User: How does a binder grip a surface where greasy helical side chains lie among charged ones, so that covering the first means accommodating the second? That is the problem at this site on the ribonuclease VapC from Pseudomonadota.

Target sequence: MKSTDTLVDTGFLVALFNDADPHHAGAVGVLRELAGRRLYTVWEVLTEAGHLLDDAGWLNLLRWAAAGRLTILTSDPADLSEIADFTERYADGGADLADVALVFAADRTGIYNVLTVDRKDFDRYRSPLGKRLKRLWLKD

Starting nanobody (VHH): QVQLVESGGGLVQVGGSLRLSCVVSGSYSEGSNIGWYRQAPGKRREMVADIILFDATDYAGSVKGRFTISRDNAKKTSYLQMNNVKPEDTGVYYCRLRSSGDYWGQGTQVTVSS

In silico complex, binder last:
């Protein structure tokens, strides 16, 4: 794993593929500056993004990922008990399955950089291995 | 209001080259997808080449190595360079822009003759 490998959350993907999103221009700019990074997410994030994007944006996201620009990681069902414990621990902060799945993927892959468009509780999370996620958002 | 106008179609001999252009008028973002599709008589419209955002490209297997898609965001234009054309490349070529909407041009005919 390169130290520049990066996880991507739902908000960033929605900003990229919805040109009416207030963060669209910023997200495109960040992606251009980070063109050499390998990008990863989880199926839970994709599912959430598909719910939030219109048909055209969702198709664009799928084709972009299929072109190799985004690697989709699969959660391990063996982690479900720990995922439940983590979700309960961070329930007051609004942790949802996509956020939790991404935190668990970070421990599984060793990738702790994350692209997001705003503050989510990623700053508050301690992964099961005790690690913190490092938010990457390069302002324009 | 978004409109796409293709140009550059016509008759080309087997093994020859042709360059198609698609000019977008109206709302345009470099973050949108722009691509080329084609339809031969009696067949479904199929993807030929696609630019996703600014740097990811995808090609149908039948055209890889022969066709090149590009875009010039300042001119709101996509190009399809068709080299070493084959009879199976014959069809109507459509430009498609996918953004907050899904837009198609009216098409330009490409006919490959022996």
């Amino acid at each position: 794993m390169k130290s520049t490998d990066t996880l991507v959350d739902t908000g960033f993907l929605v900003a990229l593929f919805n040109d009416a999103d207030p963060h669209h221009a910023g997200a495109v700019g960040v992606l251009r500056e980070l063109a050499g990074r390998r990008l990863y997410t989880v199926w839970e994030v994709l599912t959430e993004a598909g719910h939030l994007l219109d048909d055209a944006g969702w198709l664009n996201l799928l084709r972009w990922a299929a072109a190799g620009r985004l690697t989709i990681l699969t959660s391990d069902p063996a982690d479900l008990s720990e995922i439940a414990d983590f979700t309960e621990r961070y329930a007051d902060g609004g942790a949802d399955l996509a956020d939790v799945a991404l935190v668990f993927a970070a421990d599984r892959t060793g990738i702790y950089n994350v692209l997001t468009v705003d503050r989510k509780d990623f700053d508050r999370y301690r992964s099961p291995l005790g690690k913190r996620l490092k938010r990457l958002w390069l302002k324009d | 209001q978004v409109q796409l106008v293709e140009s550059g179609g016509g008759l080309v001999q087997v093994g020859g080259s042709l360059r198609l252009s698609c000019v977008v008028s109206g709302s345009y973002s470099e973050g949108s997808n722009i691509g080329w599709y084609r339809q031969a008589p009696g067949k479904r419209r199929e993807m030929v080449a696609d630019i996703i955002l600014f740097d990811a490209t995808d090609y149908a297997g039948s055209v890889k190595g022969r066709f090149t898609i590009s875009r010039d965001n300042a001119k709101k234009t996509s190009y399809l360079q068709m080299n070493n054309v084959k009879p199976e490349d014959t069809g109507v070529y459509y430009c498609r822009l996918r953004s907050s909407g899904d837009y198609w041009g009216q098409g330009t005919q490409v006919t490959v003759s022996s």

Advisor: It has to match both shape and charge. Every structure and binding verdict here is a prediction from a modelled interface, with nothing measured. Each step makes substitutions in the parent, the best design so far. Numbering runs sequentially along each chain rather than by an antibody scheme.

User: How does Asp55Glu, in the binder's CDR2, stack up against the starting design?

Advisor: The start has no reliable docked position, so its residues have no contacts to assign. Predicted binding is roughly level, and the parent stays. Glu55 only grazes target Arg69, so the longer acid seems to add little.

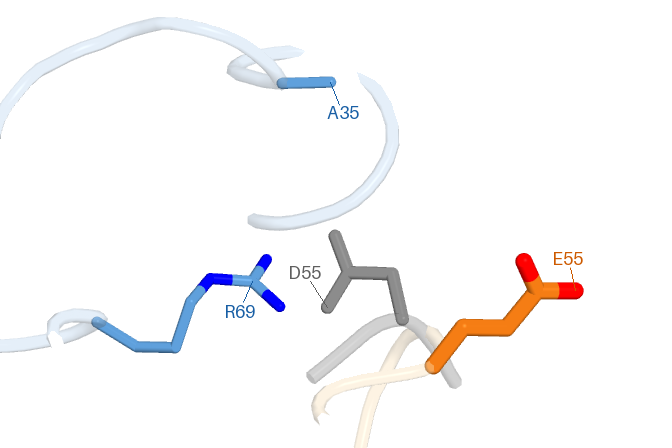
Asp55Glu near target Ala35 and Arg69, with the old side chain gray, the new one orange and target residues blue. Each close-up shows one of several predicted models, with close polar atoms joined by dashes; the text goes by what most predictions agree on, which may be fewer bonds.

User: Suppose Asn33Ser+Phe54Pro goes into CDR1 and CDR2. Is binding predicted to drop?

Advisor: No, it is predicted to stay level, and neither is kept. Ser33 hydrogen-bonds to target Asn60, while Pro54 brushes target Arg32. Their separate effects could be small or could cancel.

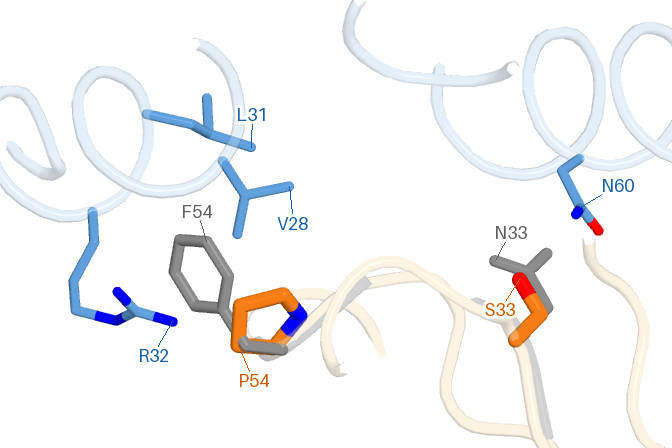
Asn33Ser+Phe54Pro with target Val28, Leu31, Arg32 and Asn60.

User: Is Phe54Trp affinity-enhancing, affinity-reducing or affinity-neutral?

Advisor: Neutral, by prediction. With the larger aromatic ring the nanobody still has no dependable placement, and the parent stands.

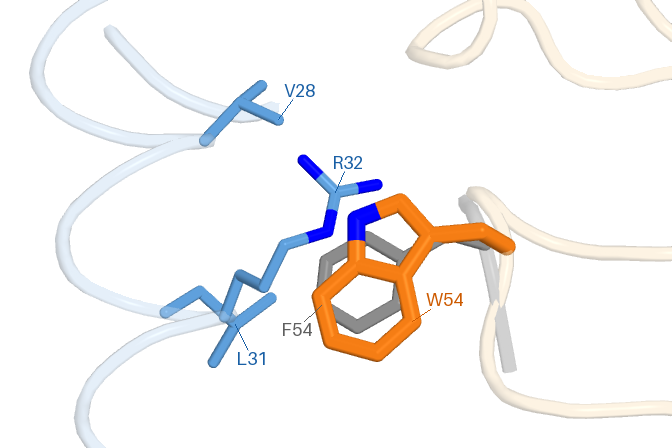
Phe54Trp with target Val28, Leu31 and Arg32.

User: How does Arg98Lys, in CDR3, compare with the parent?

Advisor: About even in computed binding, so Arg98 stays. Lysine keeps the positive charge and skims target Ala56 and Asn60, perhaps too lightly to matter.

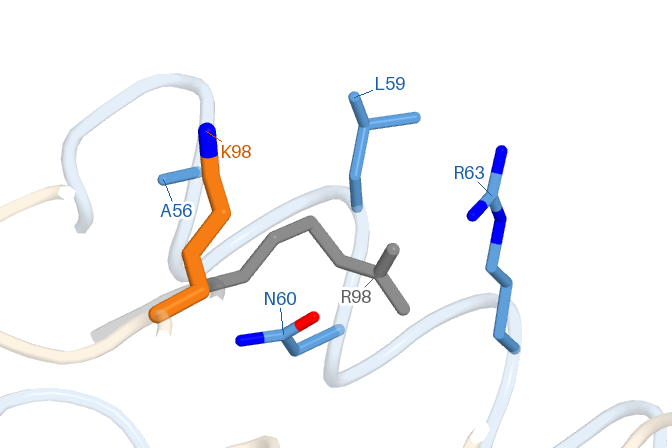
Arg98Lys with target Ala56, Leu59, Asn60 and Arg63.

User: Would Ser99Glu, next along that loop, lower binding?

Advisor: Yes, it is predicted to drop, and Ser99 stays. The variant adds a negative charge, but its placement is too uncertain to identify an offending contact.

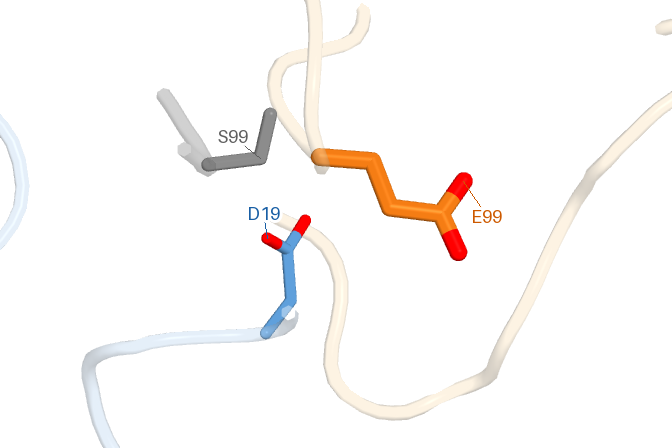
Ser99Glu with target Asp19.

User: How would you categorise Thr57Gln+Ser100Ala, in CDR2 and CDR3?

Advisor: As affinity-reducing in the prediction, so it is set aside. One polar side chain lengthens and another loses its hydroxyl, but without a credible pose or separate variants, neither can be blamed.

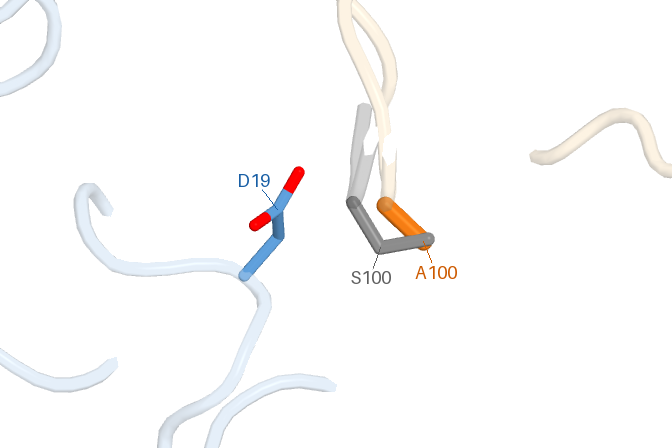
Ser100Ala with target Asp19, the old binder overlaid on the new pose.

User: Where does Asp55Ser+Ser100Leu stand against the parent?

Advisor: Behind it in predicted binding. Removing an acid and adding a greasy side chain leaves the docking unresolved, so contacts offer no explanation. The start remains the parent.

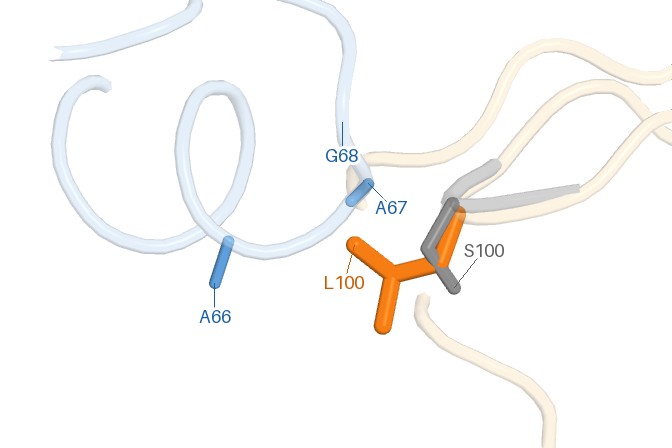
Ser100Leu with target Ala66, Ala67 and Gly68, the old binder overlaid on the new pose.

User: Assume Ile52Leu is introduced in CDR2. Does predicted binding fall?

Advisor: No, it is predicted to rise, and this becomes the parent. Leu52 rests against target Asn60, Arg63 and Trp64 in a pose that can now be interpreted. Leucine matches isoleucine in size but branches farther from the backbone, which may let it fit this helix better.

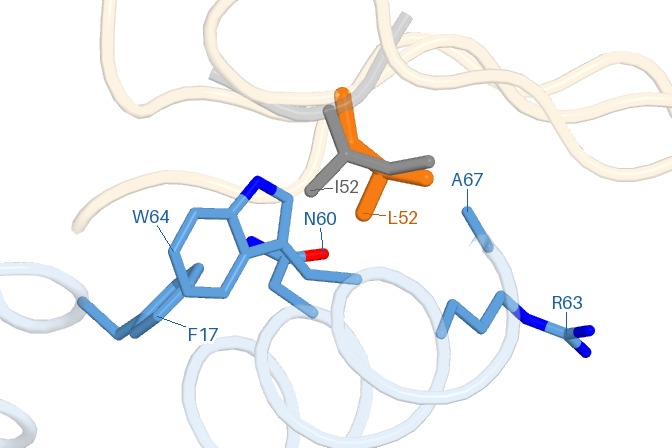
Ile52Leu with target Phe17, Asn60, Arg63, Trp64 and Ala67.

User: Which category does Ser100Arg fall into?

Advisor: In the new parent, Ser100 hydrogen-bonds to target Asp19 through both backbone and side chain. The substitution is predicted to reduce affinity and is not adopted at this step. Arg100 lies against target Asp19 and Ala20 and forms a salt bridge with the aspartate. That pairing apparently fails to repay the loss of serine's hydrogen bonds.

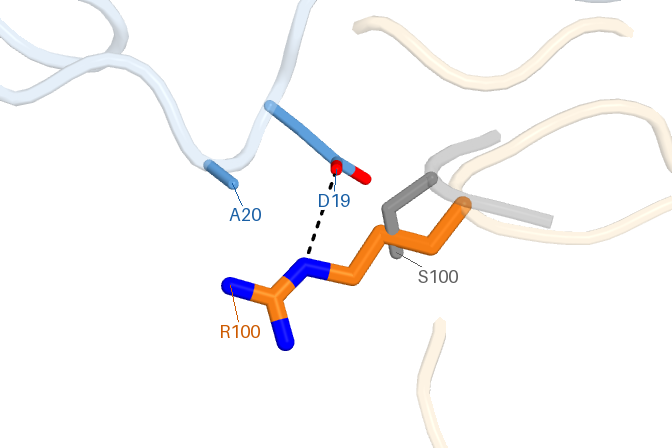
Ser100Arg with target Asp19 and Ala20.

User: How does Phe54Ile stack up?

Advisor: Phe54 lies against target Leu31 and Arg32, with a backbone hydrogen bond to target Arg69. The variant falls behind in modelled binding, so Phe54 stays. Ile54 keeps the packing but loses the hydrogen bond. Binder Leu53 gains contact with target Phe17 and Leu31, while binder Leu52 leaves target Asn60 and binder Asp58 loses its salt bridge to target Arg63. Replacing the flat ring seems to shift the whole loop.

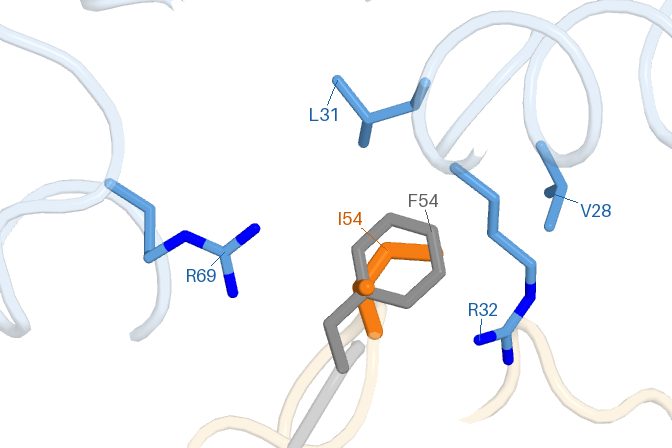
Phe54Ile with target Val28, Leu31, Arg32 and Arg69.

User: With Asn33Ala+Ser100Arg, is binding expected to drop?

Advisor: Asn33 sits against target Asn60, and Ser100 has its hydrogen bonds to target Asp19. Binding is expected to rise, and both substitutions enter the parent. Ala33 hardly reaches Asn60, while Arg100 again contacts target Ala20 and Asp19, salt bridge included. Since Ser100Arg alone does worse on the same parent, Asn33Ala appears to make the difference, perhaps by easing crowding. Whether it helps without Arg100 is untested.

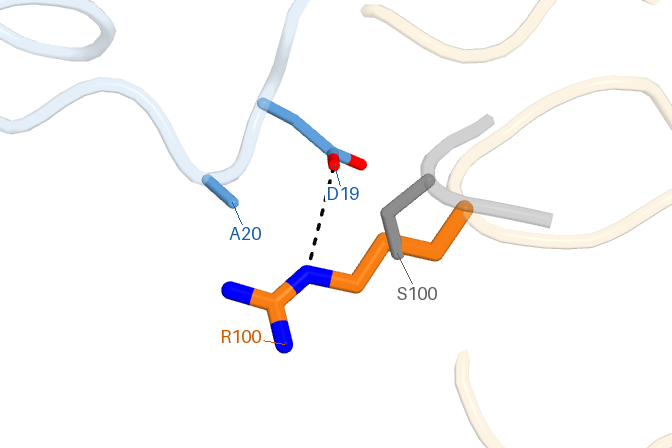
Ser100Arg, from the paired substitution, with target Asp19 and Ala20.

User: How would you classify Leu53Tyr, in CDR2?

Advisor: Leu53 nestles among target Leu16, Val28 and Trp64, with a backbone hydrogen bond to that tryptophan. The substitution is predicted to be strongly affinity-reducing and is discarded. No trustworthy pose remains, probably because tyrosine's long ring and polar hydroxyl suit this hydrophobic pocket poorly.

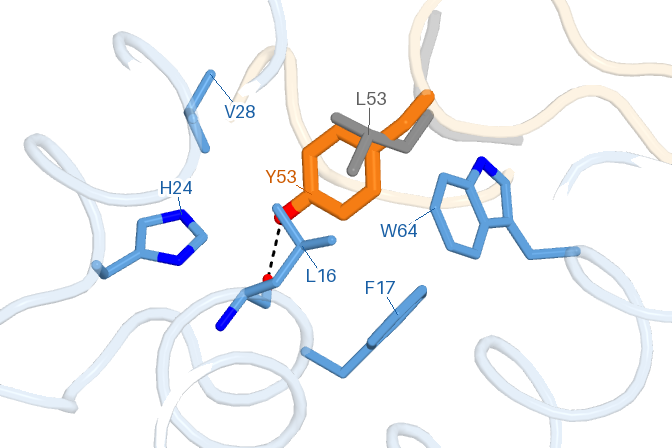
Leu53Tyr with target Leu16, Phe17, His24, Val28 and Trp64.

User: How does Arg98Asn fare against the parent?

Advisor: Arg98 touches target Leu59 and hydrogen-bonds to target Asn60, though it sits near the like charge of target Arg63. The variant is far behind in predicted binding, so Arg98 stays. The docking becomes uncertain, suggesting that arginine's reach is worth more than any relief from repulsion.

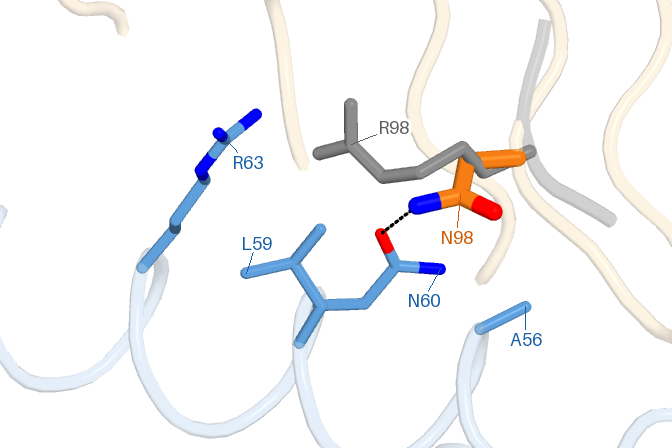
Arg98Asn with target Ala56, Leu59, Asn60 and Arg63.

User: Suppose Glu30Met is made in CDR1. Does binding weaken?

Advisor: Glu30 forms a salt bridge with target Arg32. Binding is predicted to weaken, and the parent holds. Met30 finds no lasting partner, and binder Leu53 loses touch with target Val28. The missing charge pair is the likely cost.

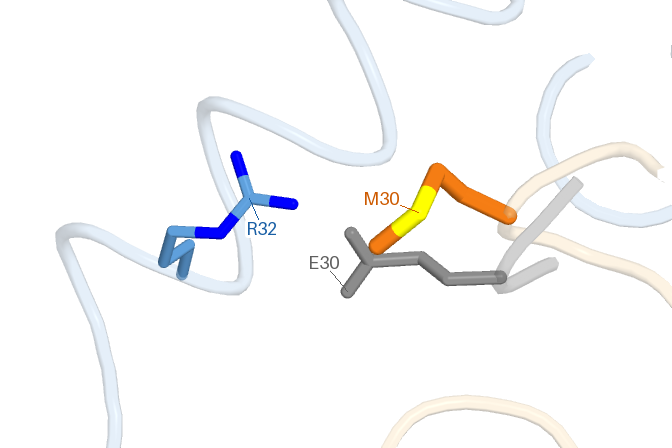
Glu30Met with target Arg32.

User: What category fits Leu53Ser?

Advisor: This replaces the leucine held by target Leu16, Val28 and Trp64. It sharply reduces computed affinity and is dropped. The nanobody again lacks a settled position, plausibly because small, polar serine leaves the pocket unfilled.

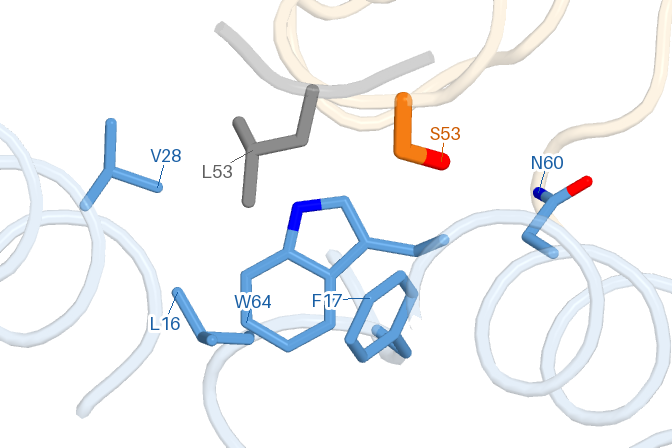
Leu53Ser with target Leu16, Phe17, Val28, Asn60 and Trp64.

User: How does Leu52Met+Phe54His compare?

Advisor: Leu52 contacts target Asn60, Arg63 and Trp64. Phe54 covers target Val28, Leu31 and Arg32 and has its backbone bond to target Arg69. The pair lands far behind in predicted binding, leaving the parent unchanged.

Met52 keeps Arg63 and Trp64 but loses Asn60, while His54 keeps only Leu31 and Arg32. Binder Leu53 picks up target Leu31, but binder Asp58 loses its bridge to target Arg63. A more flexible chain and a more polar ring may loosen the loop, though their shares cannot be separated.

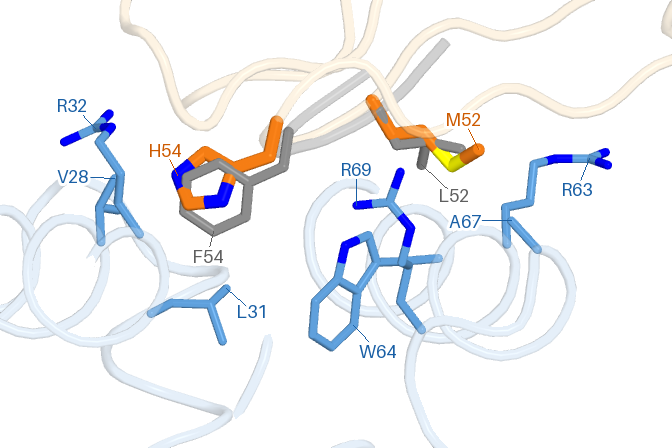
Leu52Met+Phe54His with target Val28, Leu31, Arg32, Arg63, Trp64, Ala67 and Arg69.

User: Assume Asp58Ile is introduced in CDR2. Is a drop predicted?

Advisor: Asp58 holds that salt bridge with target Arg63. Binding is predicted to rise, and the variant becomes the parent. Ile58 packs against target Arg63, Ala66 and Ala67. Binder Tyr37, in the framework, gains a hydrogen bond to Arg63, although binder Arg96 now brings a like charge close to it. Covering the alanines and the arginine's hydrocarbon stem, together with the new hydrogen bond, probably outweighs the lost charge pair.

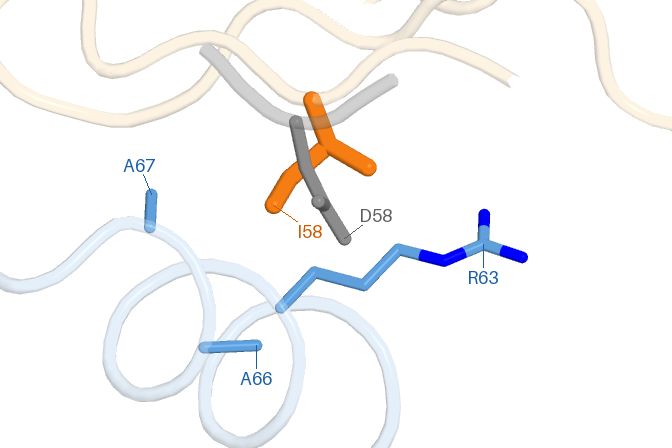
Asp58Ile with target Arg63, Ala66 and Ala67.

User: Is Leu53Phe enhancing, reducing or neutral?

Advisor: Leu53 still sits among target Leu16, Val28 and Trp64, with its backbone bond to Trp64. The substitution reduces predicted affinity and is not kept. Phe53 retains those neighbours and adds target Phe17, and binder Leu52 regains contact with Trp64. However, the backbone bond disappears and binder Phe54 comes off target Val28. The ring seems to fit at the expense of the loop around it.

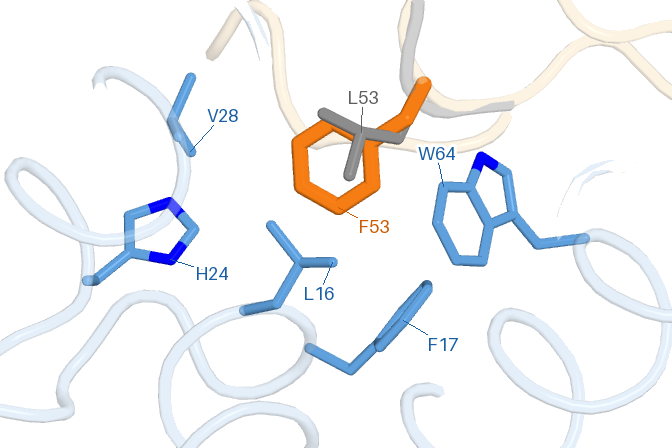
Leu53Phe with target Leu16, Phe17, His24, Val28 and Trp64.

User: Which design is best overall?

Advisor: The one carrying Asn33Ala+Ile52Leu+Asp58Ile+Ser100Arg. Its predicted binding is far better than the start's, and its interface is modelled with confidence.

Final sequence: QVQLVESGGGLVQVGGSLRLSCVVSGSYSEGSAIGWYRQAPGKRREMVADILLFDATIYAGSVKGRFTISRDNAKKTSYLQMNNVKPEDTGVYYCRLRSRGDYWGQGTQVTVSS

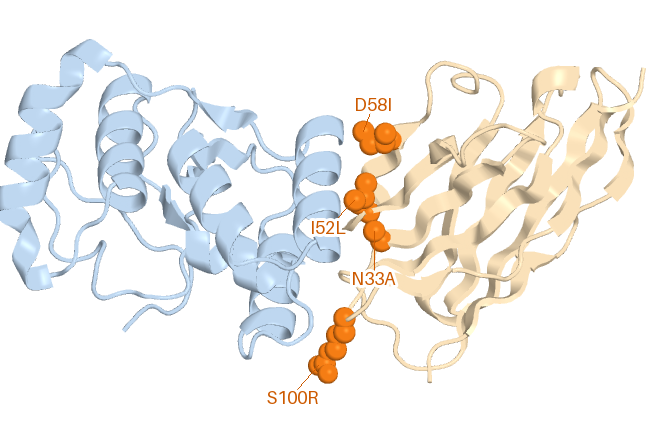
The whole final complex, with the target pale blue, the binder pale orange and side chains that differ from the start as orange spheres.

User: What does this target want from a binder?

Advisor: The predictions favor a closely fitted hydrophobic CDR2. That means leucine at 52 against target Asn60 and Arg63, leucine at 53 among target Leu16, Val28 and Trp64, phenylalanine at 54 across target Val28, Leu31 and Arg32, and isoleucine at 58 over target Arg63, Ala66 and Ala67.

Around that core they favor an acid at binder position 30 for target Arg32 and a long arginine at 98 reaching target Leu59 and Asn60. Arginine at 100, beside target Asp19, is favored only together with a small alanine at 33. In the final model, binder Ser29 and Ser99 also hydrogen-bond to Asp19, while binder Tyr37, Met47 and Asp50 surround target Arg63, though the value of those contacts is not isolated.

The predictions argue against aromatic or small polar residues at 53, shortening 98 to asparagine, removing the charge at 30, and disturbing CDR2's backbone hydrogen bonds. They reward an extra contact or salt bridge less reliably than a side chain that lets its neighbours keep their fit.